Interviewer: A tyrosine on one of the target's helices sits against both long helices of our minibinder. The target is a Fis family transcriptional regulator from a Gallionellaceae bacterium.

The target sequence is: MSRKSTRRTIRPLRIPITRGLIDQFAQELHFSLMKAQLGYFTTVEFDKIGTCFNTIYGALDLKPPKDKTILVAIEGAMRAMNDCSKRGDTSGVWALRVTEIAAVRAGAQKAEEALALLDVTTVYQSIKQLEAEQRAEERLAA

The starting binder, 66 residues long, is: MSAAEESRRASRRLVRPLIREIDELIEGGDDEDRIGEKMHALIIRLIENAPAYYFPSRRRSREEER

Computed backbone of the complex, before any changes:
């Protein structure tokens, strides 16, 4: 029960992201990477990895980490995903190359570290920005 | 339209009302812990459903061409 619900703006609520959510994030990435190594990688796995990185990267844009290696690794993973997407769009083959799997794995480890430093409100704001961008793209396509 | 695009649309239809609900709770000054729990639930829904329409592949050509 909120006592002073007159707070018109939420102060930056520093609620840490729960360990359970971080573990679920890591599990989705690990499963998708395992499928990539086994040759079962499809747009489903691609979409899971991409959603995770887009969300985390957007949150880090809002709240930059002190440790620059976090951004370097995540950006490297996103470049690998972009290269894979380009091949997938062009050839229909949605497969990560060995060097791309390594880059994505390194980025996933740093993204997990980033989640431990972020708060739930910052990640929420990242999701809102991604949704707004998606809606703008849909309007242009209409 | 591919099955992947249909899945992405379904995820977006689920995510958008949740965002609106959370924003309404914020604007109305609801309990901060309750708002935080709903934000966590939204993030979990995003991870589970992977609405990939947020993926940069749709933005990649613009950024890489700069």
């Amino acid at each position: 029960m909120s006592r002073k619900s007159t707070r018109r703006t939420i102060r930056p609520l520093r609620i840490p992201i729960t360990r359970g959510l971080i573990d679920q994030f890591a599990q989705e990435l690990h499963f998708s990477l395992m499928k990539a190594q086994l040759g079962y990688f499809t747009t489903v796995e691609f979409d899971k990895i991409g959603t995770c990185f887009n969300t985390i990267y957007g949150a880090l844009d809002l709240k930059p980490p002190k440790d620059k290696t976090i951004l370097v690794a995540i950006e490297g993973a996103m470049r690998a995903m972009n290269d894979c997407s380009k091949r997938g769009d062009t050839s229909g083959v949605w497969a990560l190359r060995v060097t791309e799997i390594a880059a994505v794995r390194a980025g996933a480890q740093k993204a997990e570290e980033a989640l431990a430093l972020l708060d739930v409100t910052t990640v929420y704001q990242s999701i809102k920005q991604l949704e707004a961008e998606q809606r703008a793209e849909e309007r242009l396509a209409a | 339209m591919s099955a992947a695009e249909e899945s992405r649309r379904a995820s977006r239809r689920l995510v958008r009302p949740l965002i609106r609900e959370i924003d309404e709770l914020i604007e109305g000054g609801d309990d901060e812990d309750r708002i935080g729990e709903k934000m966590h639930a939204l993030i979990i829904r995003l991870i589970e459903n992977a609405p990939a329409y947020y993926f940069p592949s749709r933005r990649r050509s613009r950024e890489e061409e700069r």

How do they meet?

Designer: That tyrosine is the target's Tyr124. The binder's first helix lies along it and reaches the charged Lys128, Glu131 and Glu138. The second covers nonpolar target residues, including Leu21, Val120 and Ile127, and the loop after it runs past the target's Thr51 and Asn54. Every structure here, and every gain, loss or tie, is estimated by computation rather than measured.

Interviewer: The first trial is Ile19Lys, in the binder's first helix. What happens?

Designer: It is a far poorer predicted binder. Lysine keeps isoleucine's contacts with the target's Tyr124, Lys128 and Glu131, but the pose shifts and the binder's Ala52 loses its hold. A positive charge beside Lys128 may be unwelcome.

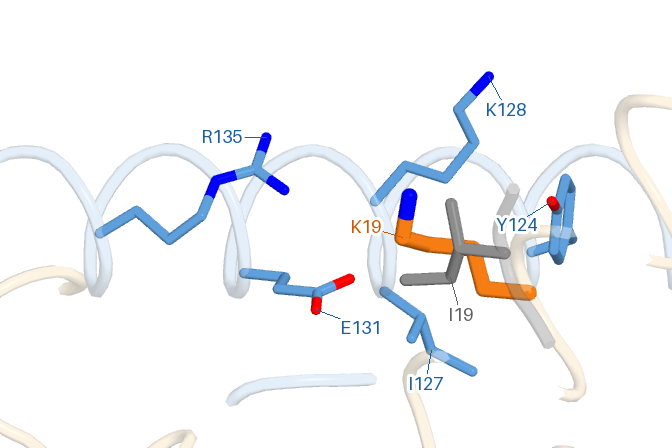
Ile19Lys near the target's Tyr124, Lys128 and Glu131, with the old side chain gray, the new one orange and target residues blue. These views use one predicted model apiece and draw its polar contacts as dashes; only those that persist from model to model count as bonds in the text.

Interviewer: What about Glu48Asp, Pro51Met and Pro56Arg together?

Designer: Predicted binding is about the same, so the starting design remains the current lead. Positions 48 and 56 have little contact either way, and methionine only grazes the target's Thr51, where proline rested. The loop loses some hydrogen bonds at no evident net cost.

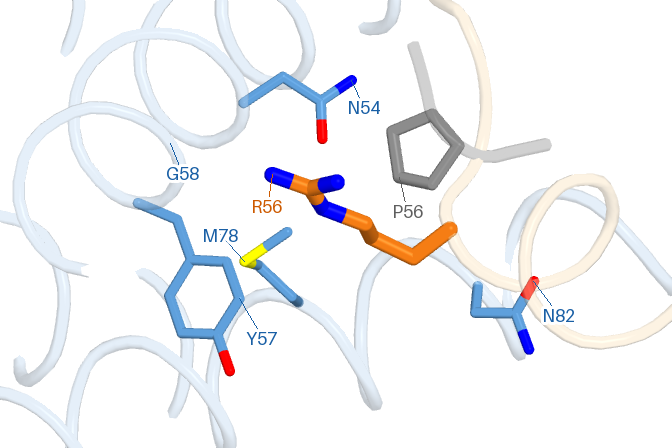
Pro56Arg near the target's Asn54, Tyr57 and Met78.

Interviewer: And Ile26Phe, late in the first helix?

Designer: That makes a poorer predicted binder. Isoleucine rests on the target's Ile10, whereas phenylalanine leaves it for Leu13 and Tyr124. The smaller, branched side chain probably fits this spot better.

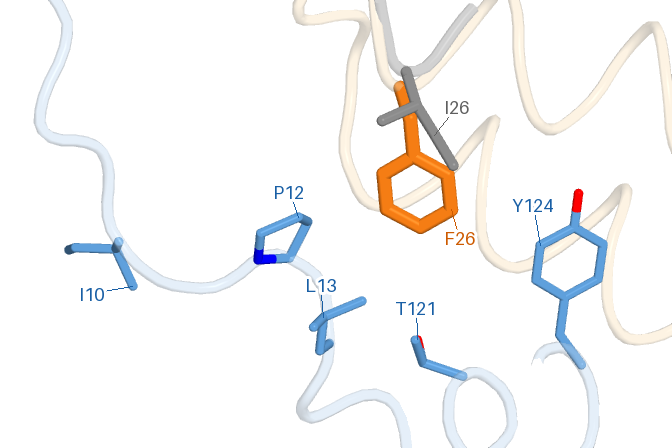
Ile26Phe with the target's Ile10, Leu13 and Tyr124.

Interviewer: How does Tyr54Gly, in the loop, fare?

Designer: The prediction hardly moves, and the mutation is not kept. This position hydrogen bonds to the target's Asn54 through its backbone, which glycine does too, so the ring appears dispensable.

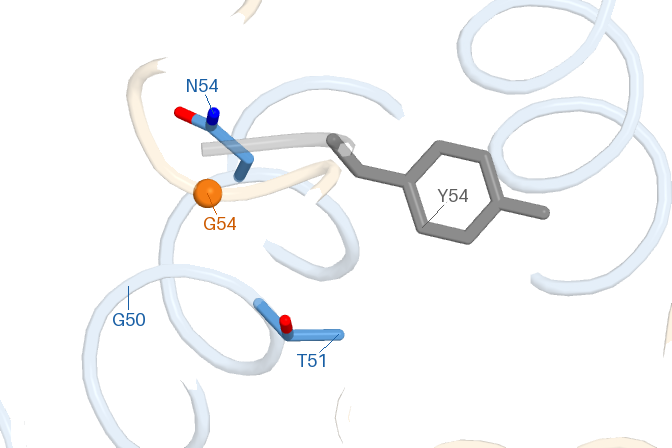
Tyr54Gly near the target's Thr51 and Asn54, with the old binder laid onto the new pose.

Interviewer: Next come Arg8Leu, Arg12Lys and Ala50Glu.

Designer: Together they give a poorer predicted binder. Leu8 forfeits the salt bridge to the target's Asp47, while Lys12 keeps the one to Glu138. Glu50 loses alanine's fit against the target's Asp47 and Lys48, and the pose shifts. An acid beside Asp47 could be repelled, but no mutation is isolated here.

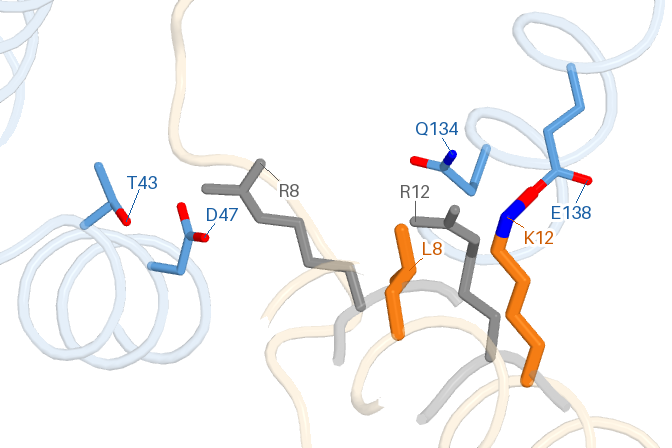
Arg12Lys and Arg8Leu with the target's Asp47, Gln134 and Glu138.

Interviewer: Does Asp31Asn, between the first two helices, change anything?

Designer: It is an equally good predicted binder, or nearly so, and is not adopted. Aspartate touches Ser2 near the target's N-terminus and asparagine makes no lasting contact, suggesting that this touch matters little.

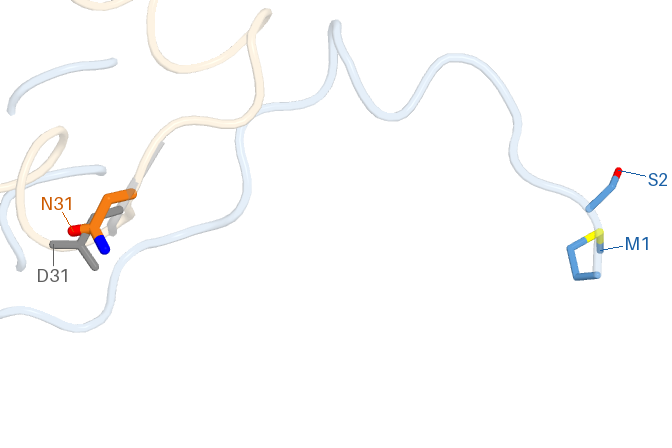
Asp31Asn near the target's Met1 and Ser2.

Interviewer: What of Arg8Leu with Ile19Met and Gly28Ala?

Designer: These come out level with the current lead, which stays. Leu8 trades the target's Asp47 for Gln134 and Glu138, and position 28 remains off the interface. Methionine preserves isoleucine's contacts, as lysine did, but is uncharged, which may explain why it is tolerated.

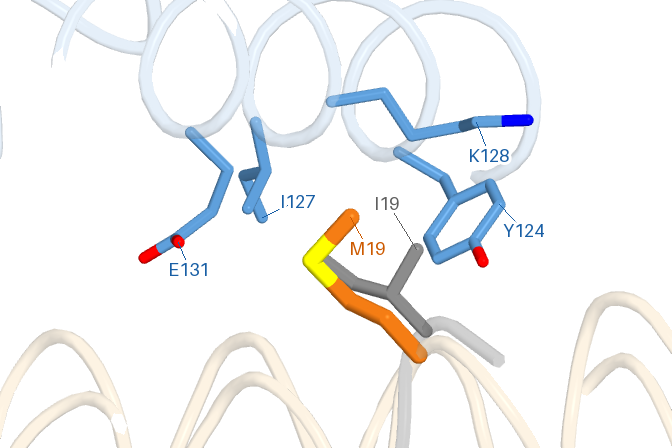
Ile19Met against the target's Tyr124, Lys128 and Glu131.

Interviewer: Then Ile22Arg, Gly29Thr and His40Trp?

Designer: The result is a much poorer predicted binder, with no reliable pose. In the current lead, Ile22 lies against the target's Tyr124, Gly29 is peripheral, and His40 hydrogen bonds to the target backbone at Pro16 and Thr18. Added charge at 22 or bulk at 40 could disrupt that fit, but without a pose this is conjecture.

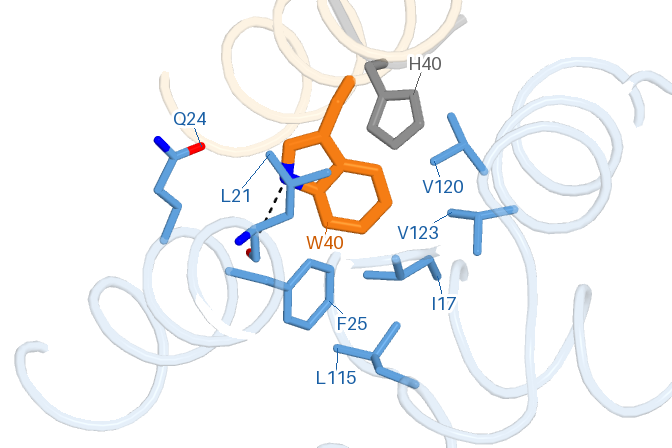
His40Trp with the target's Ile17, Leu21 and Val120.

Interviewer: How about Gly29Glu, Ile43Phe and Ala52Thr?

Designer: This is a poorer predicted binder. Phe43 adds the target's Ile17 and Val120 to isoleucine's partners, Leu21 and Val123. Thr52 moves its backbone hydrogen bond from the target's Thr51 to Asn54, and Glu29 has no stable partner. The pose shifts and the binder's Met39, His40 and Leu42 lose contacts, perhaps because the ring crowds the second helix.

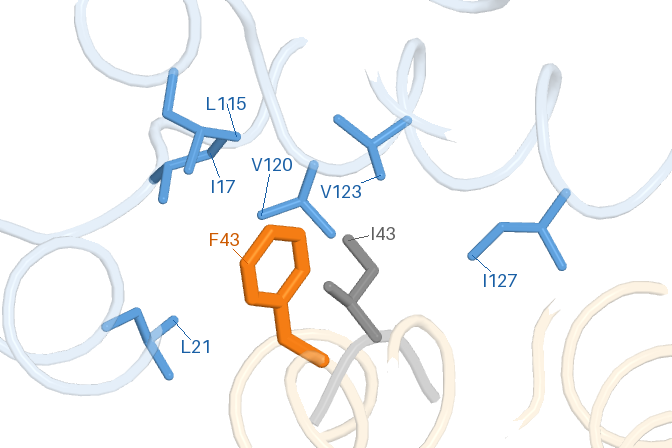
Ile43Phe among the target's Ile17, Leu21, Val120 and Val123.

Interviewer: And Ile19Thr, Ile26Leu and Arg58Asp?

Designer: They make a far poorer predicted binder. The shorter Thr19 keeps the target's Tyr124 but no longer reaches Lys128 or Glu131. Leu26 swaps the target's Ile10 for Tyr124, and position 58 stays unengaged. As the pose shifts, the binder's Arg16 loses its salt bridges to Glu131 and Glu138, plausibly part of the cost.

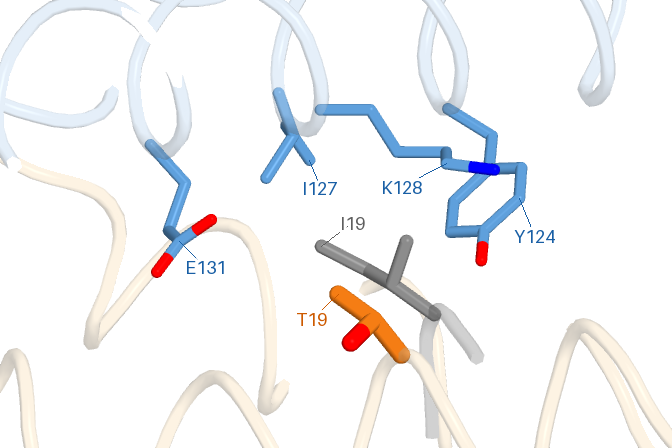
Ile19Thr with the target's Tyr124, Lys128 and Glu131.

Interviewer: What does Arg59Phe do in the third helix?

Designer: It yields a better predicted binder and becomes the current lead. Arginine only brushes the target's Glu133 and Glu137. Phenylalanine settles on another patch, Tyr57, Met78, Arg79 and Asn82, with a backbone hydrogen bond to Asn82. Burying a ring against tyrosine and methionine likely anchors this helix.

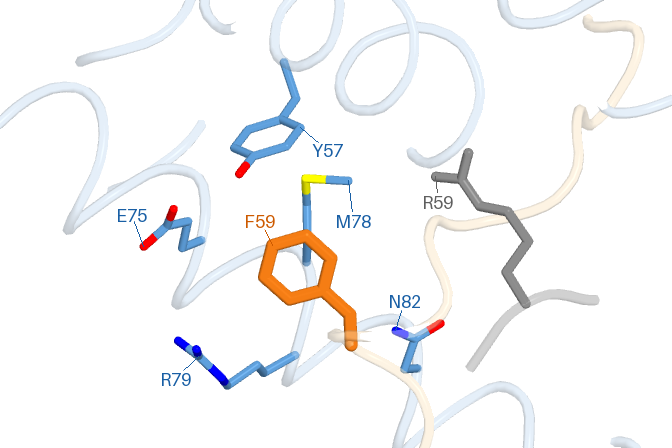
Arg59Phe near the target's Tyr57, Met78, Arg79 and Asn82, with the old binder laid onto the new pose.

Interviewer: Back in the loop, what about Tyr53Trp?

Designer: A poorer predicted binder results. Tryptophan still touches the target's Leu130 and Gln134, but loses tyrosine's hydrogen bonds to Glu131 and Asn54. The binder's His40 and Ala52 also lose hydrogen bonds, so the larger ring seems to sit awkwardly in this version of the loop.

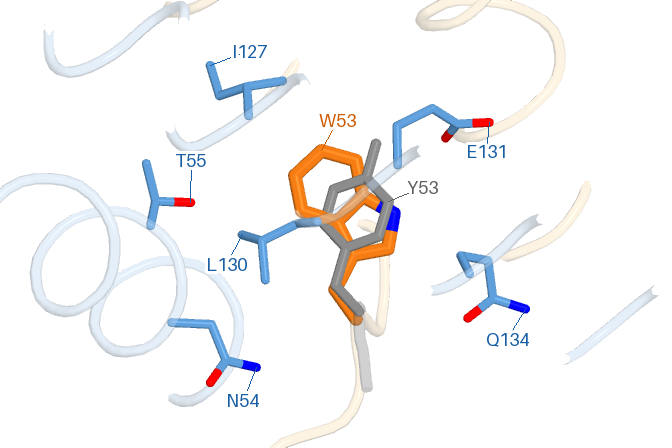
Tyr53Trp with the target's Asn54, Leu130, Glu131 and Gln134.

Interviewer: Now Ile22Val, Ile35Asn and Ile43Asn.

Designer: That is a far poorer predicted binder, and no trustworthy pose emerges. Ile22 normally meets the target's Tyr124, and Ile43 its Leu21 and Val123, while Ile35 has no regular partner. Polar asparagine on that greasy patch is a likely problem, though the mutations might also weaken the binder's own fold.

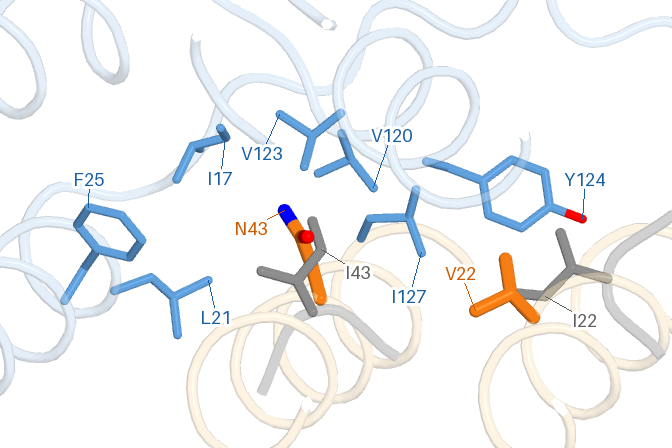
Ile43Asn and Ile22Val with the target's Leu21, Val123 and Tyr124.

Interviewer: What follows from Leu46Ala, Tyr53Glu and Glu63Asp?

Designer: Again, a much poorer predicted binder. Alanine scarcely reaches the target's Thr51 and Ile127, which leucine covers. Glu53 gives up the ring's contacts with the target's Leu130 and Glu131 and brings an acid to an already acidic area. Position 63 makes no contact either way, so I suspect the other two.

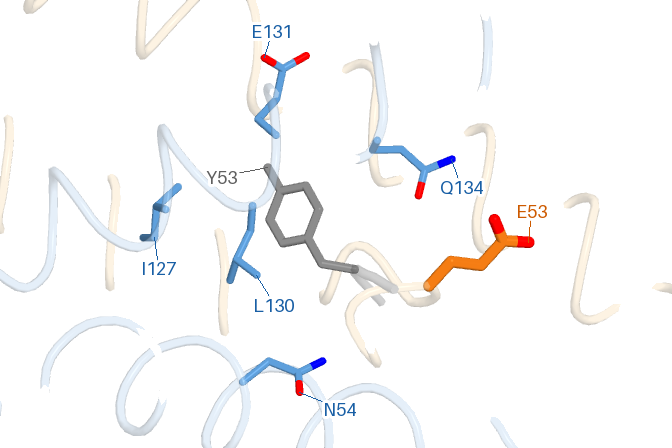
Tyr53Glu near the target's Leu130, Glu131 and Gln134.

Interviewer: And Tyr53Trp combined with Pro17Glu and Ala50Pro?

Designer: This combination is a better predicted binder and takes over as the current lead. Trp53 now covers the target's Ile127 and Glu131 as well as Leu130 and Gln134. Pro50 keeps alanine's contacts with the target's Asp47 and Lys48, and position 17 stays out of contact. Since tryptophan alone hurts, its companions appear to matter. Proline may stiffen the loop, or removing Pro17 may steady the first helix.

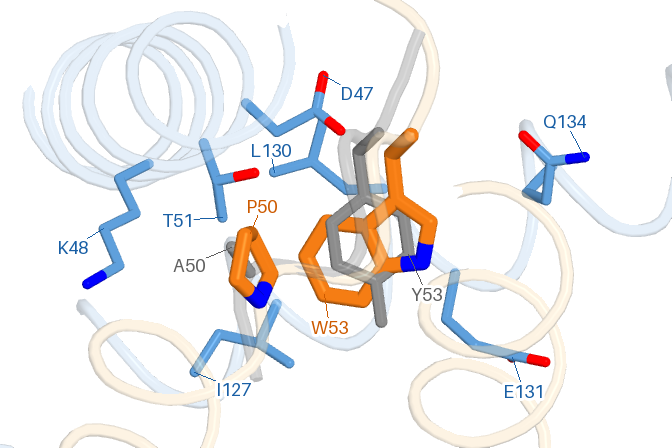
Tyr53Trp and Ala50Pro with the target's Asp47, Lys48, Ile127, Leu130 and Gln134.

Interviewer: How do Ser7Arg, Leu46Gln and Tyr54Gly compare with that?

Designer: They give a better predicted binder, and all are carried forward. Arg7 forms a salt bridge to the target's Asp47, where serine had no partner. Gln46 keeps leucine's contact with the target's Ile127, regains Thr51 and hydrogen bonds to Thr55, so it seems suited to this partly polar spot. Gly54 retains its backbone bond, and the binder's Phe55 and Pro56 gain contacts. The credit cannot be divided.

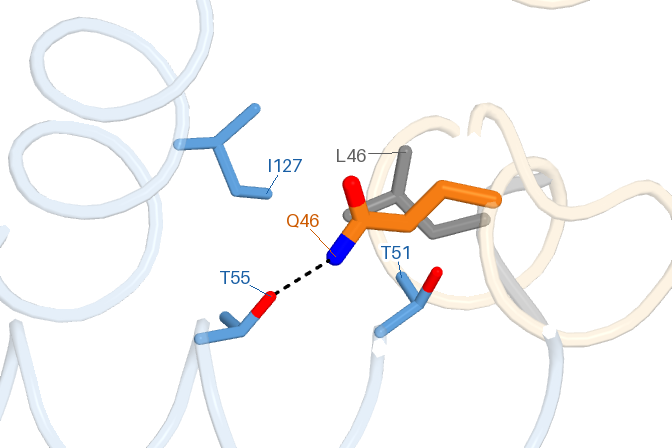
Leu46Gln with the target's Thr51, Thr55 and Ile127.

Interviewer: What about Glu63Tyr, in the third helix?

Designer: It is neither a better nor a poorer predicted binder, so the current lead stands. Glutamate by now forms a salt bridge with the target's Arg79. Tyrosine lies against that arginine instead, apparently an even exchange.

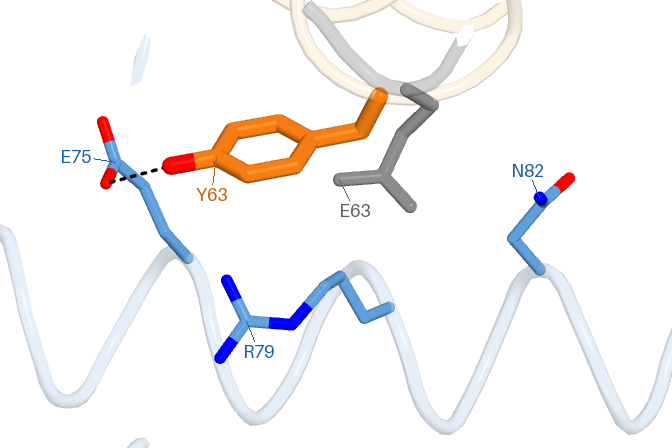
Glu63Tyr beside the target's Glu75, Arg79 and Asn82.

Interviewer: And Arg12Lys by itself?

Designer: Predicted binding is essentially unchanged, and arginine stays. Lysine still touches the target's Gln134 but drops the salt bridge to Glu138, which therefore seems nonessential.

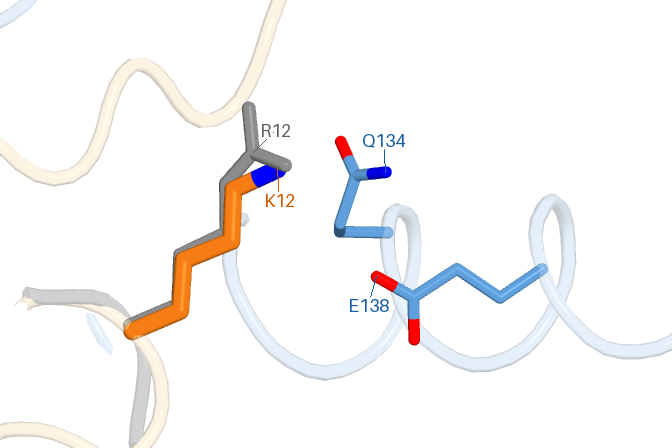
Arg12Lys with the target's Gln134 and Glu138.

Interviewer: Which design comes out best overall?

Designer: The one carrying Ser7Arg, Pro17Glu, Leu46Gln, Ala50Pro, Tyr53Trp, Tyr54Gly and Arg59Phe. It is a far better predicted binder than the start, with a confidently modelled interface.

Its sequence is: MSAAEERRRASRRLVRELIREIDELIEGGDDEDRIGEKMHALIIRQIENPPAWGFPSRFRSREEER

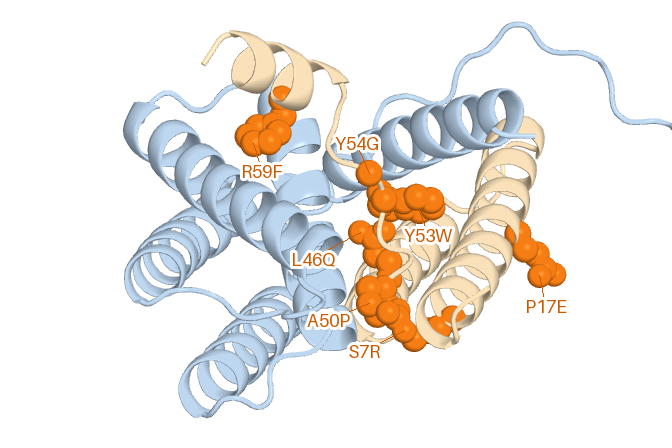
The final complex, with the target pale blue, the binder pale orange and side chains that differ from the start as orange spheres.

Interviewer: So what does this target want from a binder?

Designer: The predictions favor nonpolar side chains around the target's Tyr124 and Leu21: isoleucine or methionine at binder position 19, and isoleucine at 22, 26 and 43. They favor phenylalanine at 59 against the target's Tyr57 and Met78, and a ring at 53 against Leu130, with tryptophan succeeding only alongside Pro50 and Glu17. The best design also uses His40 and Gln46 for hydrogen bonds, and arginines at 7, 8 and 16 facing the target's acids. Positions 12, 31, 54 and 63 look forgiving.

The predictions argue against lysine at 19 and phenylalanine at 26. Less certainly, because those mutations come in groups, they disfavor shrinking 19 or 46, charging 22, enlarging 40, making 43 bulky or polar, and placing an acid at 50 or 53.